Interviewer: The target is ClpS from Rhodoplanes, an adapter protein of the ATP-dependent Clp protease. Its sequence is: MSQPLLRPRVATRPKTQRPPLHKVILLNDDYTPREFVVEVLKAVFRMNESQALAVMMTAHRKNACVVAVFARDVAETKATEATELGKANGFPLFFTTEPET

The binder is an antibody Fv, with heavy (HC) and light (LC) chains each numbered sequentially. It starts as: VH: QVQLQESGPGLVKPSETLSLTCTVSGYSMDRLLFWGWIRQPPGKGLEWIGSIFTSGSTYYNPSLKTRVTISVDTSKNQFSLKLSSVTAADTAVYYCARIPGGPGDSDSDDDELRFIWGQGTMVTVSS VL: QSALTQPPSASGSPGQSVTISCTGTSSDIGSSNYLSWYQQHPGKAPKLMIYEVSKRPSGVPDRFSGSKSGNTASLTVSGLQAEDEADYYCSSLGWDLTLVFGGGTKLTVL

Predicted starting complex, target first:
């Protein structure tokens, strides 16, 4: 004998899977000029000056900073683009990705 | 082969504006890159004037900042210098250059770009 | 005026070593990793000899070396050759993307 049962649950659709999202992460280095980091964040990630400064200072202080979150292929493309801008200008600037979850 | 070439008038009258253009050939300026102007008065040392990213962001020598404008036109693969209110002290050889922190990765195709200075162009300020 | 101080001249005999100094502030030299040296022959554009304190670009002979101690950067030219007679400039790229040059050193090979 069980008393369920005055709260029947409505059947739901299967849970929707969210697309896997990936963080883009700026890693600190001791060589890249701070203003160059700001310029890359503005150009590649469309940050304003204030946002870019905050990210740069966080990466300097904590050795890394999450820059943005995208679908995997966009995150990897943006991280590669930003890293290659460092290389093109002679700086060891590095962006990587990891799953958000 | 990547080359930088300065162009503009070699003679400018006092109080007028010195105007130079640097044409980049052998490489497209559609990436965020850092380009600069440097000058050298006769018999004297090198002086950085300013720099520009392809995005249009500018950085200027504080001693010249009030008189300098640098601009970029990526559709022409060019960047330009304007120096206003010139005097005889502005007589110099003017160089355009790629101004990196260094050549970067040794495997990069960009090593030659990172070292490039133009030939220089003499600008005389004379009445 | 230059923000970095170099001796106006230096000299050595063929085969000897010469060191050219470049002294600045802690922000220009002491904490900067983007210290470069340029060689300039008369009538020519400067040529990069050393970058990032001590690294040589491809094509620069290993007898050119760079170092830094405190607020002084140094260029050493060993095994001097007649072609090394030129002007030498140090430079520093700051964290704010400003560029400064030394006043230059005329190196004479005796």
């Amino acid at each position: 004998m069980s008393q369920p049962l005055l709260r029947p649950r409505v059947a739901t659709r299967p849970k929707t899977q969210r697309p896997p999202l990936h963080k883009v992460i700026l890693l600190n280095d001791d060589y890249t000029p701070r203003e160059f980091v700001v310029e890359v964040l503005k150009a590649v990630f469309r940050m304003n000056e204030s946002q870019a400064l905050a990210v740069m200072m966080t990466a300097h202080r904590k050795n890394a900073c999450v820059v943005a979150v995208f679908a995997r292929d966009v995150a990897e493309t943006k991280a590669t683009e930003a890293t290659e801008l460092g290389k093109a200008n002679g700086f060891p600037l590095f962006f990587t990705t990891e799953p958000e979850t | 082969q990547v080359q930088l070439q300065e162009s503009g008038p070699g003679l400018v009258k006092p109080s007028e504006t010195l105007s130079l253009t640097c044409t980049v050939s052998g490489y497209s300026m559609d990436r965020l890159l850092f380009w600069g102007w440097i000058r050298q008065p006769p018999g004297k040392g090198l002086e950085w004037i300013g720099s520009i990213f392809t995005s249009g962001s500018t950085y200027y020598n504080p001693s010249l900042k009030t008189r300098v404008t640098i601009s970029v036109d990526t559709s022409k693969n060019q960047f330009s210098l304007k120096l206003s209110s010139v005097t005889a002290a502005d007589t110099a050889v003017y160089y355009c250059a790629r101004i990196p922190g260094g050549p970067g990765d040794s495997d990069s195709d960009d090593d030659e770009l990172r070292f490039i200075w133009g030939q220089g162009t003499m600008v005389t300020v004379s009445s | 005026q230059s923000a970095l101080t170099q001796p106006p001249s230096a000299s050595g005999s063929p085969g000897q070593s010469v060191t050219i100094s470049c002294t600045g502030t802690s922000s220009d030299i002491g904490s900067s990793n983007y210290l470069s040296w340029y060689q300039q022959h008369p009538g020519k554009a400067p040529k990069l000899m050393i970058y990032e304190v001590s690294k040589r670009p491809s094509g620069v002979p290993d007898r050119f070396s760079g170092s830094k101690s405190g607020n002084t950067a140094s260029l050493t030219v060993s095994g001097l050759q007649a072609e090394d007679e030129a002007d030498y400039y140090c430079s520093s790229l700051g964290w704010d993307l400003t560029l400064v040059f030394g006043g230059g050193t005329k190196l004479t090979v005796l």

Where does it sit?

Designer: On two target helices, around Glu39 and Ala88, and the adjoining loops bearing Tyr31 and Phe91. Every structure and binding verdict here comes from calculation, not experiment. Each variant is compared with the reference, the best design so far.

Interviewer: What happens with HC F53V and LC L97R?

Designer: Predicted binding is much weaker. HC Phe53 rests against target Phe36 and Glu39, and LC Leu97 against Pro33, Glu35 and Phe36. The variant has no reliable pose, but shrinking one side chain and charging the other probably spoils the nonpolar cover over Phe36.

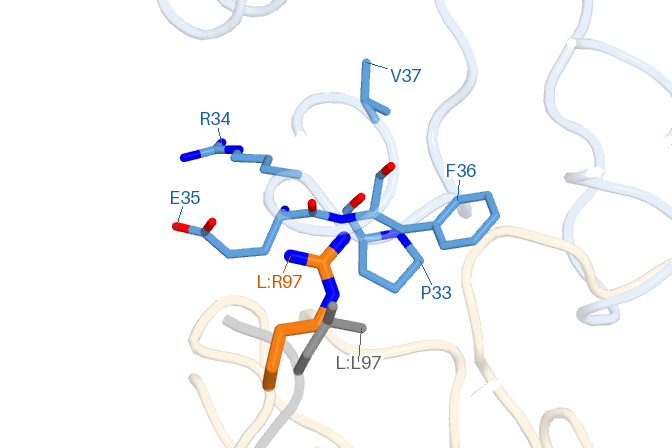
LC L97R is overlaid on the reference pose, with the old side chain gray, the new one orange, and target residues, including Pro33 and Phe36, blue. Throughout, dashed lines are the polar contacts of just the one model drawn; the text goes by what most predictions agree on, which may be fewer bonds.

Interviewer: And HC R31A and D105L with LC Y34D?

Designer: That scores far below the reference. HC Arg31 only grazes the target, but HC Asp105 forms a salt bridge with Lys87, and LC Tyr34 lies against Tyr31 and Phe91. Losing the charge pair or the ring could matter, though the new contacts are uncertain.

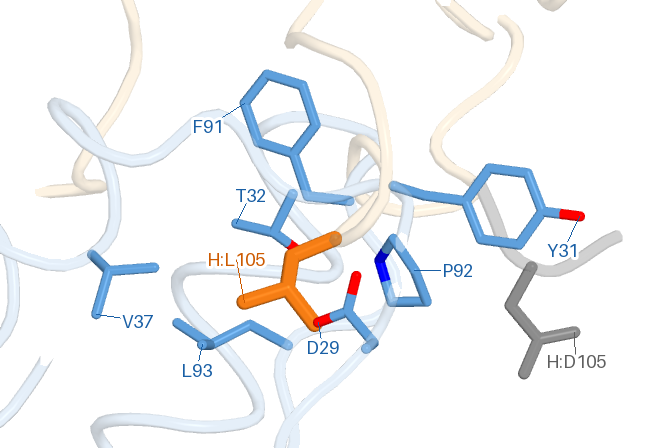
HC D105L is overlaid on the reference pose, with target Tyr31, Phe91 and Pro92.

Interviewer: What about HC P103R?

Designer: It comes out far behind in the prediction. The proline has no lasting target contact and the variant cannot be placed confidently, so contacts don't explain this.

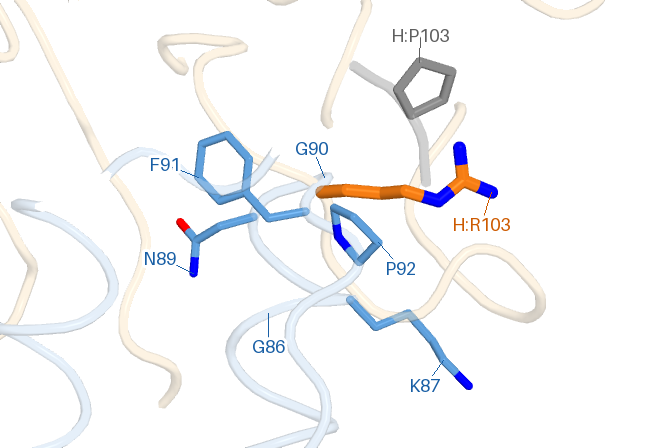
HC P103R is superimposed on the reference, with target Lys87, Gly90 and Phe91.

Interviewer: How do HC R98S, LC Y34W and LC L97V fare?

Designer: Predicted binding is greatly reduced. HC Arg98 and LC Tyr34 hydrogen-bond to the target backbone at Ala88 and Tyr31, respectively. No clear pose emerges, but serine may lack the reach, tryptophan has no hydroxyl, and valine offers less packing surface than leucine.

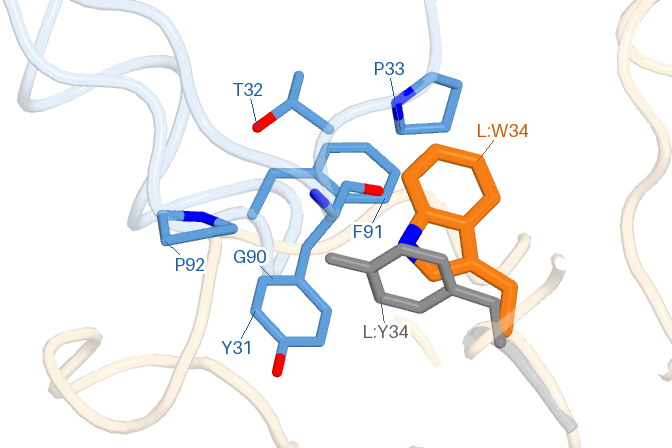
LC Y34W is laid onto the reference pose, with target Tyr31 and Phe91.

Interviewer: And HC D110E?

Designer: Predicted binding is essentially unchanged, so the substitution isn't kept. Aspartate makes no persistent contact, and the longer glutamate, with the same charge, merely brushes target Ala88.

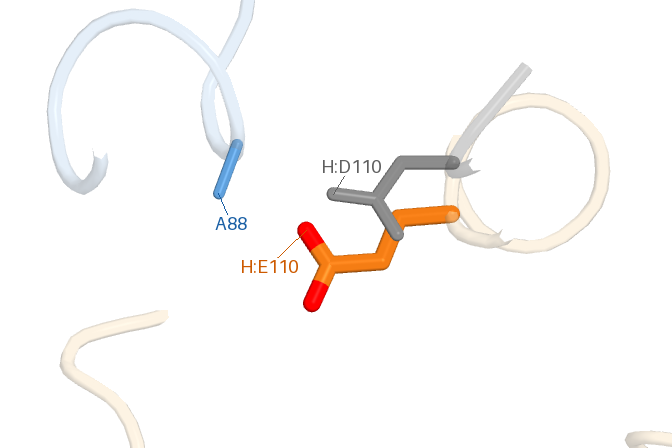
HC D110E is shown with target Ala88.

Interviewer: What do HC S55D and G104N do?

Designer: They score far below the reference. HC Ser55 skims target Glu39, and HC Gly104 skims Lys87 and Gly90. Without a dependable pose, I can only infer that aspartate repels Glu39 or asparagine restricts the loop.

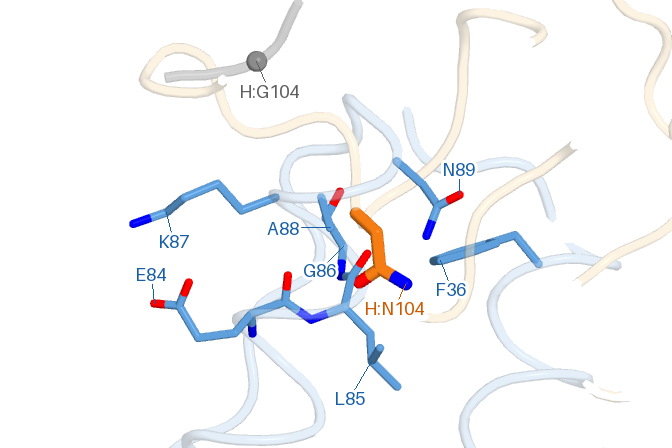
HC G104N is overlaid on the reference pose, with target Lys87, Ala88 and Asn89.

Interviewer: And HC L33F with G104S?

Designer: Predicted binding is weaker. HC Leu33 sits against target Ala88, where a ring may fit poorly, and the loop again loses a flexible glycine. The new arrangement is uncertain, and neither substitution can be singled out.

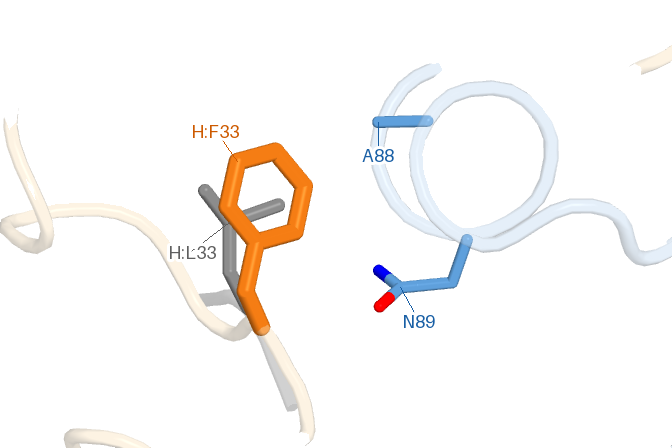
HC L33F is shown with target Ala88 and Asn89.

Interviewer: What about HC G101N with LC Y34E?

Designer: The pair comes out far behind in the prediction. HC Gly101 makes a backbone hydrogen bond with target Asn89, a close approach that a side chain might disturb. Glutamate also seems a poor replacement for a ring beside target Tyr31 and Phe91, although the pose is unresolved.

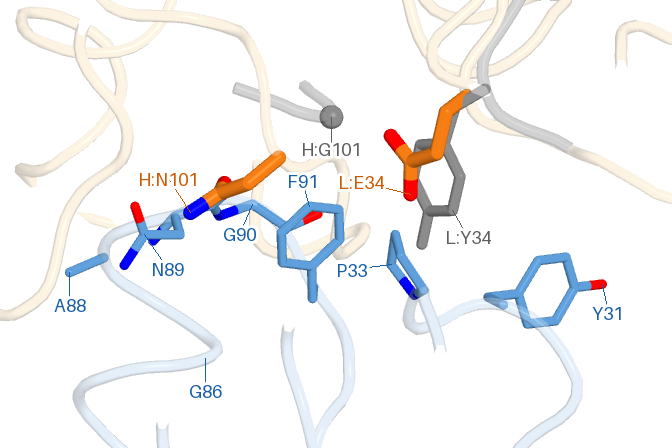
LC Y34E and HC G101N are superimposed on the reference, with target Tyr31, Asn89 and Phe91.

Interviewer: How does HC L32Y do?

Designer: Predicted binding is much weaker. The leucine nestles among target Glu39, Val40 and Leu85, spanning both helices, while its backbone hydrogen-bonds to Asn89. Tyrosine yields no trustworthy pose and is probably too bulky there.

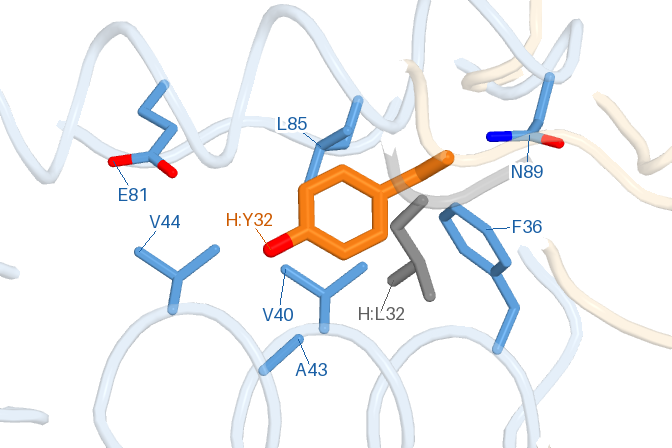
HC L32Y is laid onto the reference pose, with target Val40, Leu85 and Asn89.

Interviewer: And HC L32K and F53M with LC W95N?

Designer: That variant scores far below the reference. It alters the packing residues HC Leu32 and Phe53, plus LC Trp95, which lies along target Asp30 to Pro33. Its placement is uncertain, but burying lysine's charge beside target Val40 and Leu85 is one plausible cost.

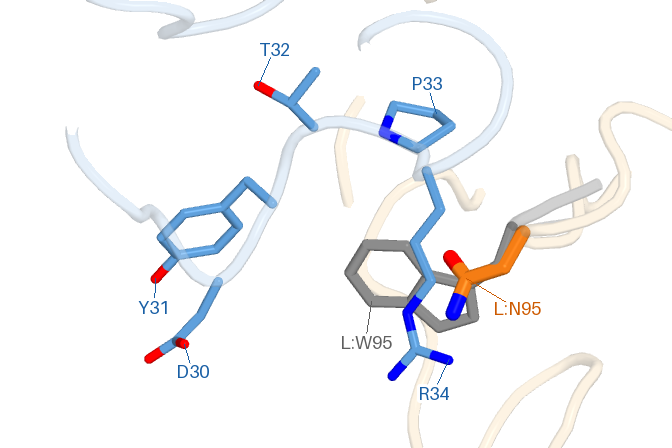
LC W95N is overlaid on the reference pose, with target Asp30 through Arg34.

Interviewer: What of HC S55F and G102N with LC L97Y?

Designer: Predicted binding is sharply reduced. HC Ser55 and Gly102 touch the target lightly, while LC Leu97 already fits against Pro33 and Phe36. Every replacement is larger, suggesting crowding, though there is no firm pose to confirm it.

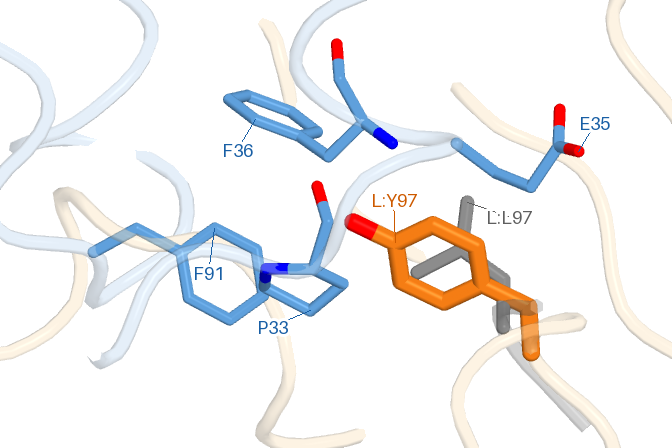
LC L97Y is superimposed on the reference, with target Pro33, Glu35 and Phe36.

Interviewer: And HC P103R and R114L with LC N33R?

Designer: This comes out far ahead in the prediction and becomes the reference. LC Arg33 leans on target Tyr31, as the asparagine did. HC Arg103 now grazes Gly90, HC position 114 has no stable contact either way, and HC Asp105 loses its packing against Lys87. These contacts don't explain the gain. Since P103R alone scores far lower, one or both companions presumably matter.

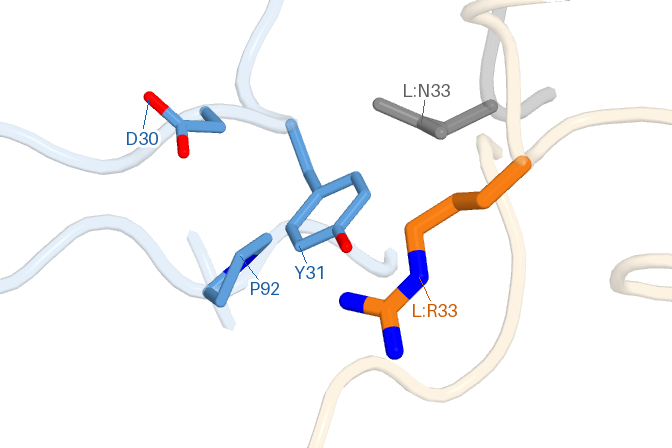
LC N33R is shown with target Asp30, Tyr31 and Pro92.

Interviewer: What does LC L99Q do?

Designer: It scores far below the new reference. Neither residue keeps contact with the target, so the cause may be indirect, perhaps a polar group upsetting the antibody's own packing.

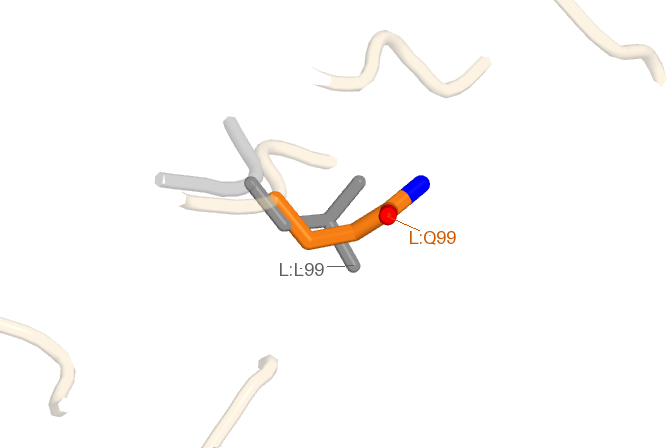
LC L99Q is shown with no target residue near enough to draw.

Interviewer: And LC W95D?

Designer: Predicted binding is stronger, and this becomes the reference. Tryptophan spreads along target Asp30 to Arg34, with a backbone hydrogen bond to Arg34. Aspartate keeps that bond and the packing against Pro33 and Arg34. It adds a salt bridge to Arg34, another hydrogen bond to that residue's backbone, and a backbone bond with Glu35. An acid suits the start of a helix, especially beside arginine, which likely outweighs the lost ring.

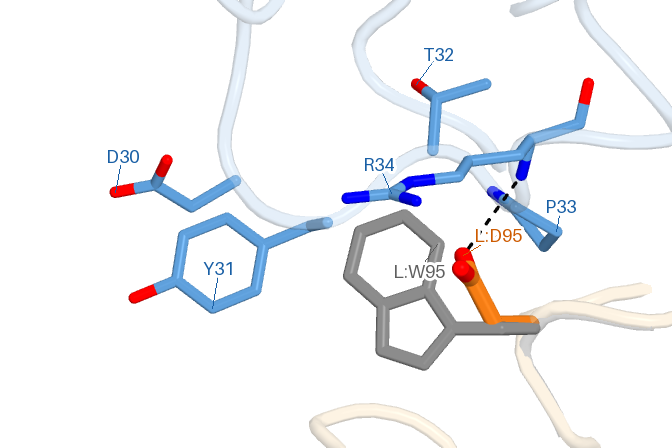
LC W95D is shown with target Asp30 through Arg34.

Interviewer: How about HC S57D and G102D?

Designer: They come out far behind in the prediction. In the reference, HC Ser57 hydrogen-bonds to target Glu39, and HC Gly102 pairs backbone to backbone with Gly90. The variant's pose is unclear, but one aspartate could repel Glu39 and the other disrupt that pairing.

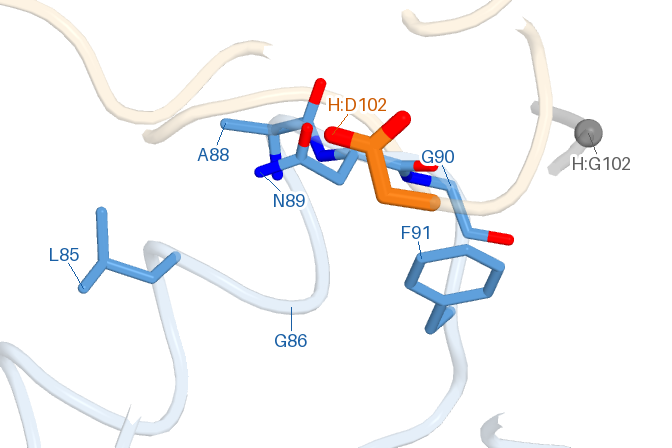
HC G102D is laid onto the reference pose, with target Asn89, Gly90 and Phe91.

Interviewer: And HC P100G with S106L?

Designer: Predicted binding is improved, so both are kept. HC Pro100 brushes target Asn89, and glycine brushes Phe91 too. HC Leu106 gives up the serine's packing against Lys87, which HC Asp105 regains. The loop may settle more favorably, but the credit can't be divided.

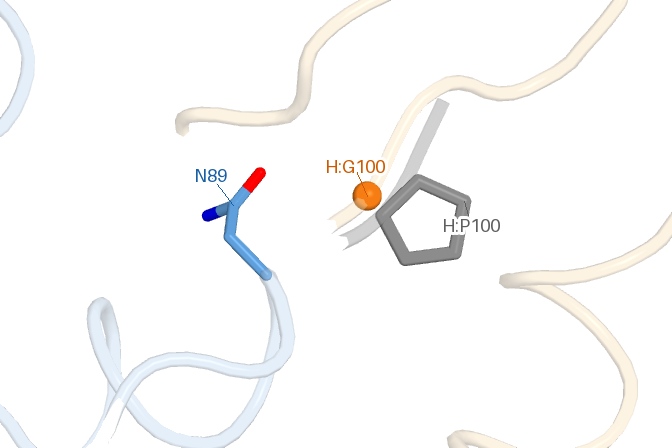
HC P100G is shown with target Asn89.

Interviewer: Which design is best overall?

Designer: That one, carrying HC P100G, P103R, S106L and R114L with LC N33R and W95D. It scores far above the start and has a confidently modelled interface. Its sequence is: VH: QVQLQESGPGLVKPSETLSLTCTVSGYSMDRLLFWGWIRQPPGKGLEWIGSIFTSGSTYYNPSLKTRVTISVDTSKNQFSLKLSSVTAADTAVYYCARIGGGRGDLDSDDDELLFIWGQGTMVTVSS VL: QSALTQPPSASGSPGQSVTISCTGTSSDIGSSRYLSWYQQHPGKAPKLMIYEVSKRPSGVPDRFSGSKSGNTASLTVSGLQAEDEADYYCSSLGDDLTLVFGGGTKLTVL

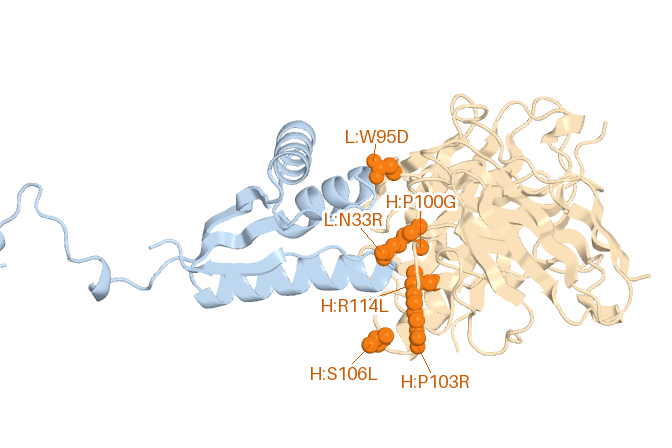
The whole final complex shows the target in pale blue and the binder in pale orange, with side chains changed from the start as orange spheres.

Interviewer: What does this target want from a binder?

Designer: The predictions favor a closely fitted nonpolar core: HC Leu32 against target Val40 and Leu85, HC Leu33 on Ala88, and HC Phe53 and LC Leu97 around Phe36. On the target loops, LC Arg33 and Tyr34 cover Tyr31, while LC Tyr34 and Leu93 meet Phe91.

Around that core, they favor an acid at LC position 95 for target Arg34, hydroxyls at HC Ser57 and Tyr59 for Glu39, and HC Arg31 and Arg98 reaching the backbone of Glu84 and Ala88. HC Gly101 and Gly102 bring their own backbone up to target Asn89 and Gly90.

They disfavor tyrosine at HC position 32 and glutamine at LC position 99. Less certainly, since those substitutions come in groups, they disfavor charges in the core, acids facing target Glu39, and side chains on HC Gly101, Gly102 or Gly104.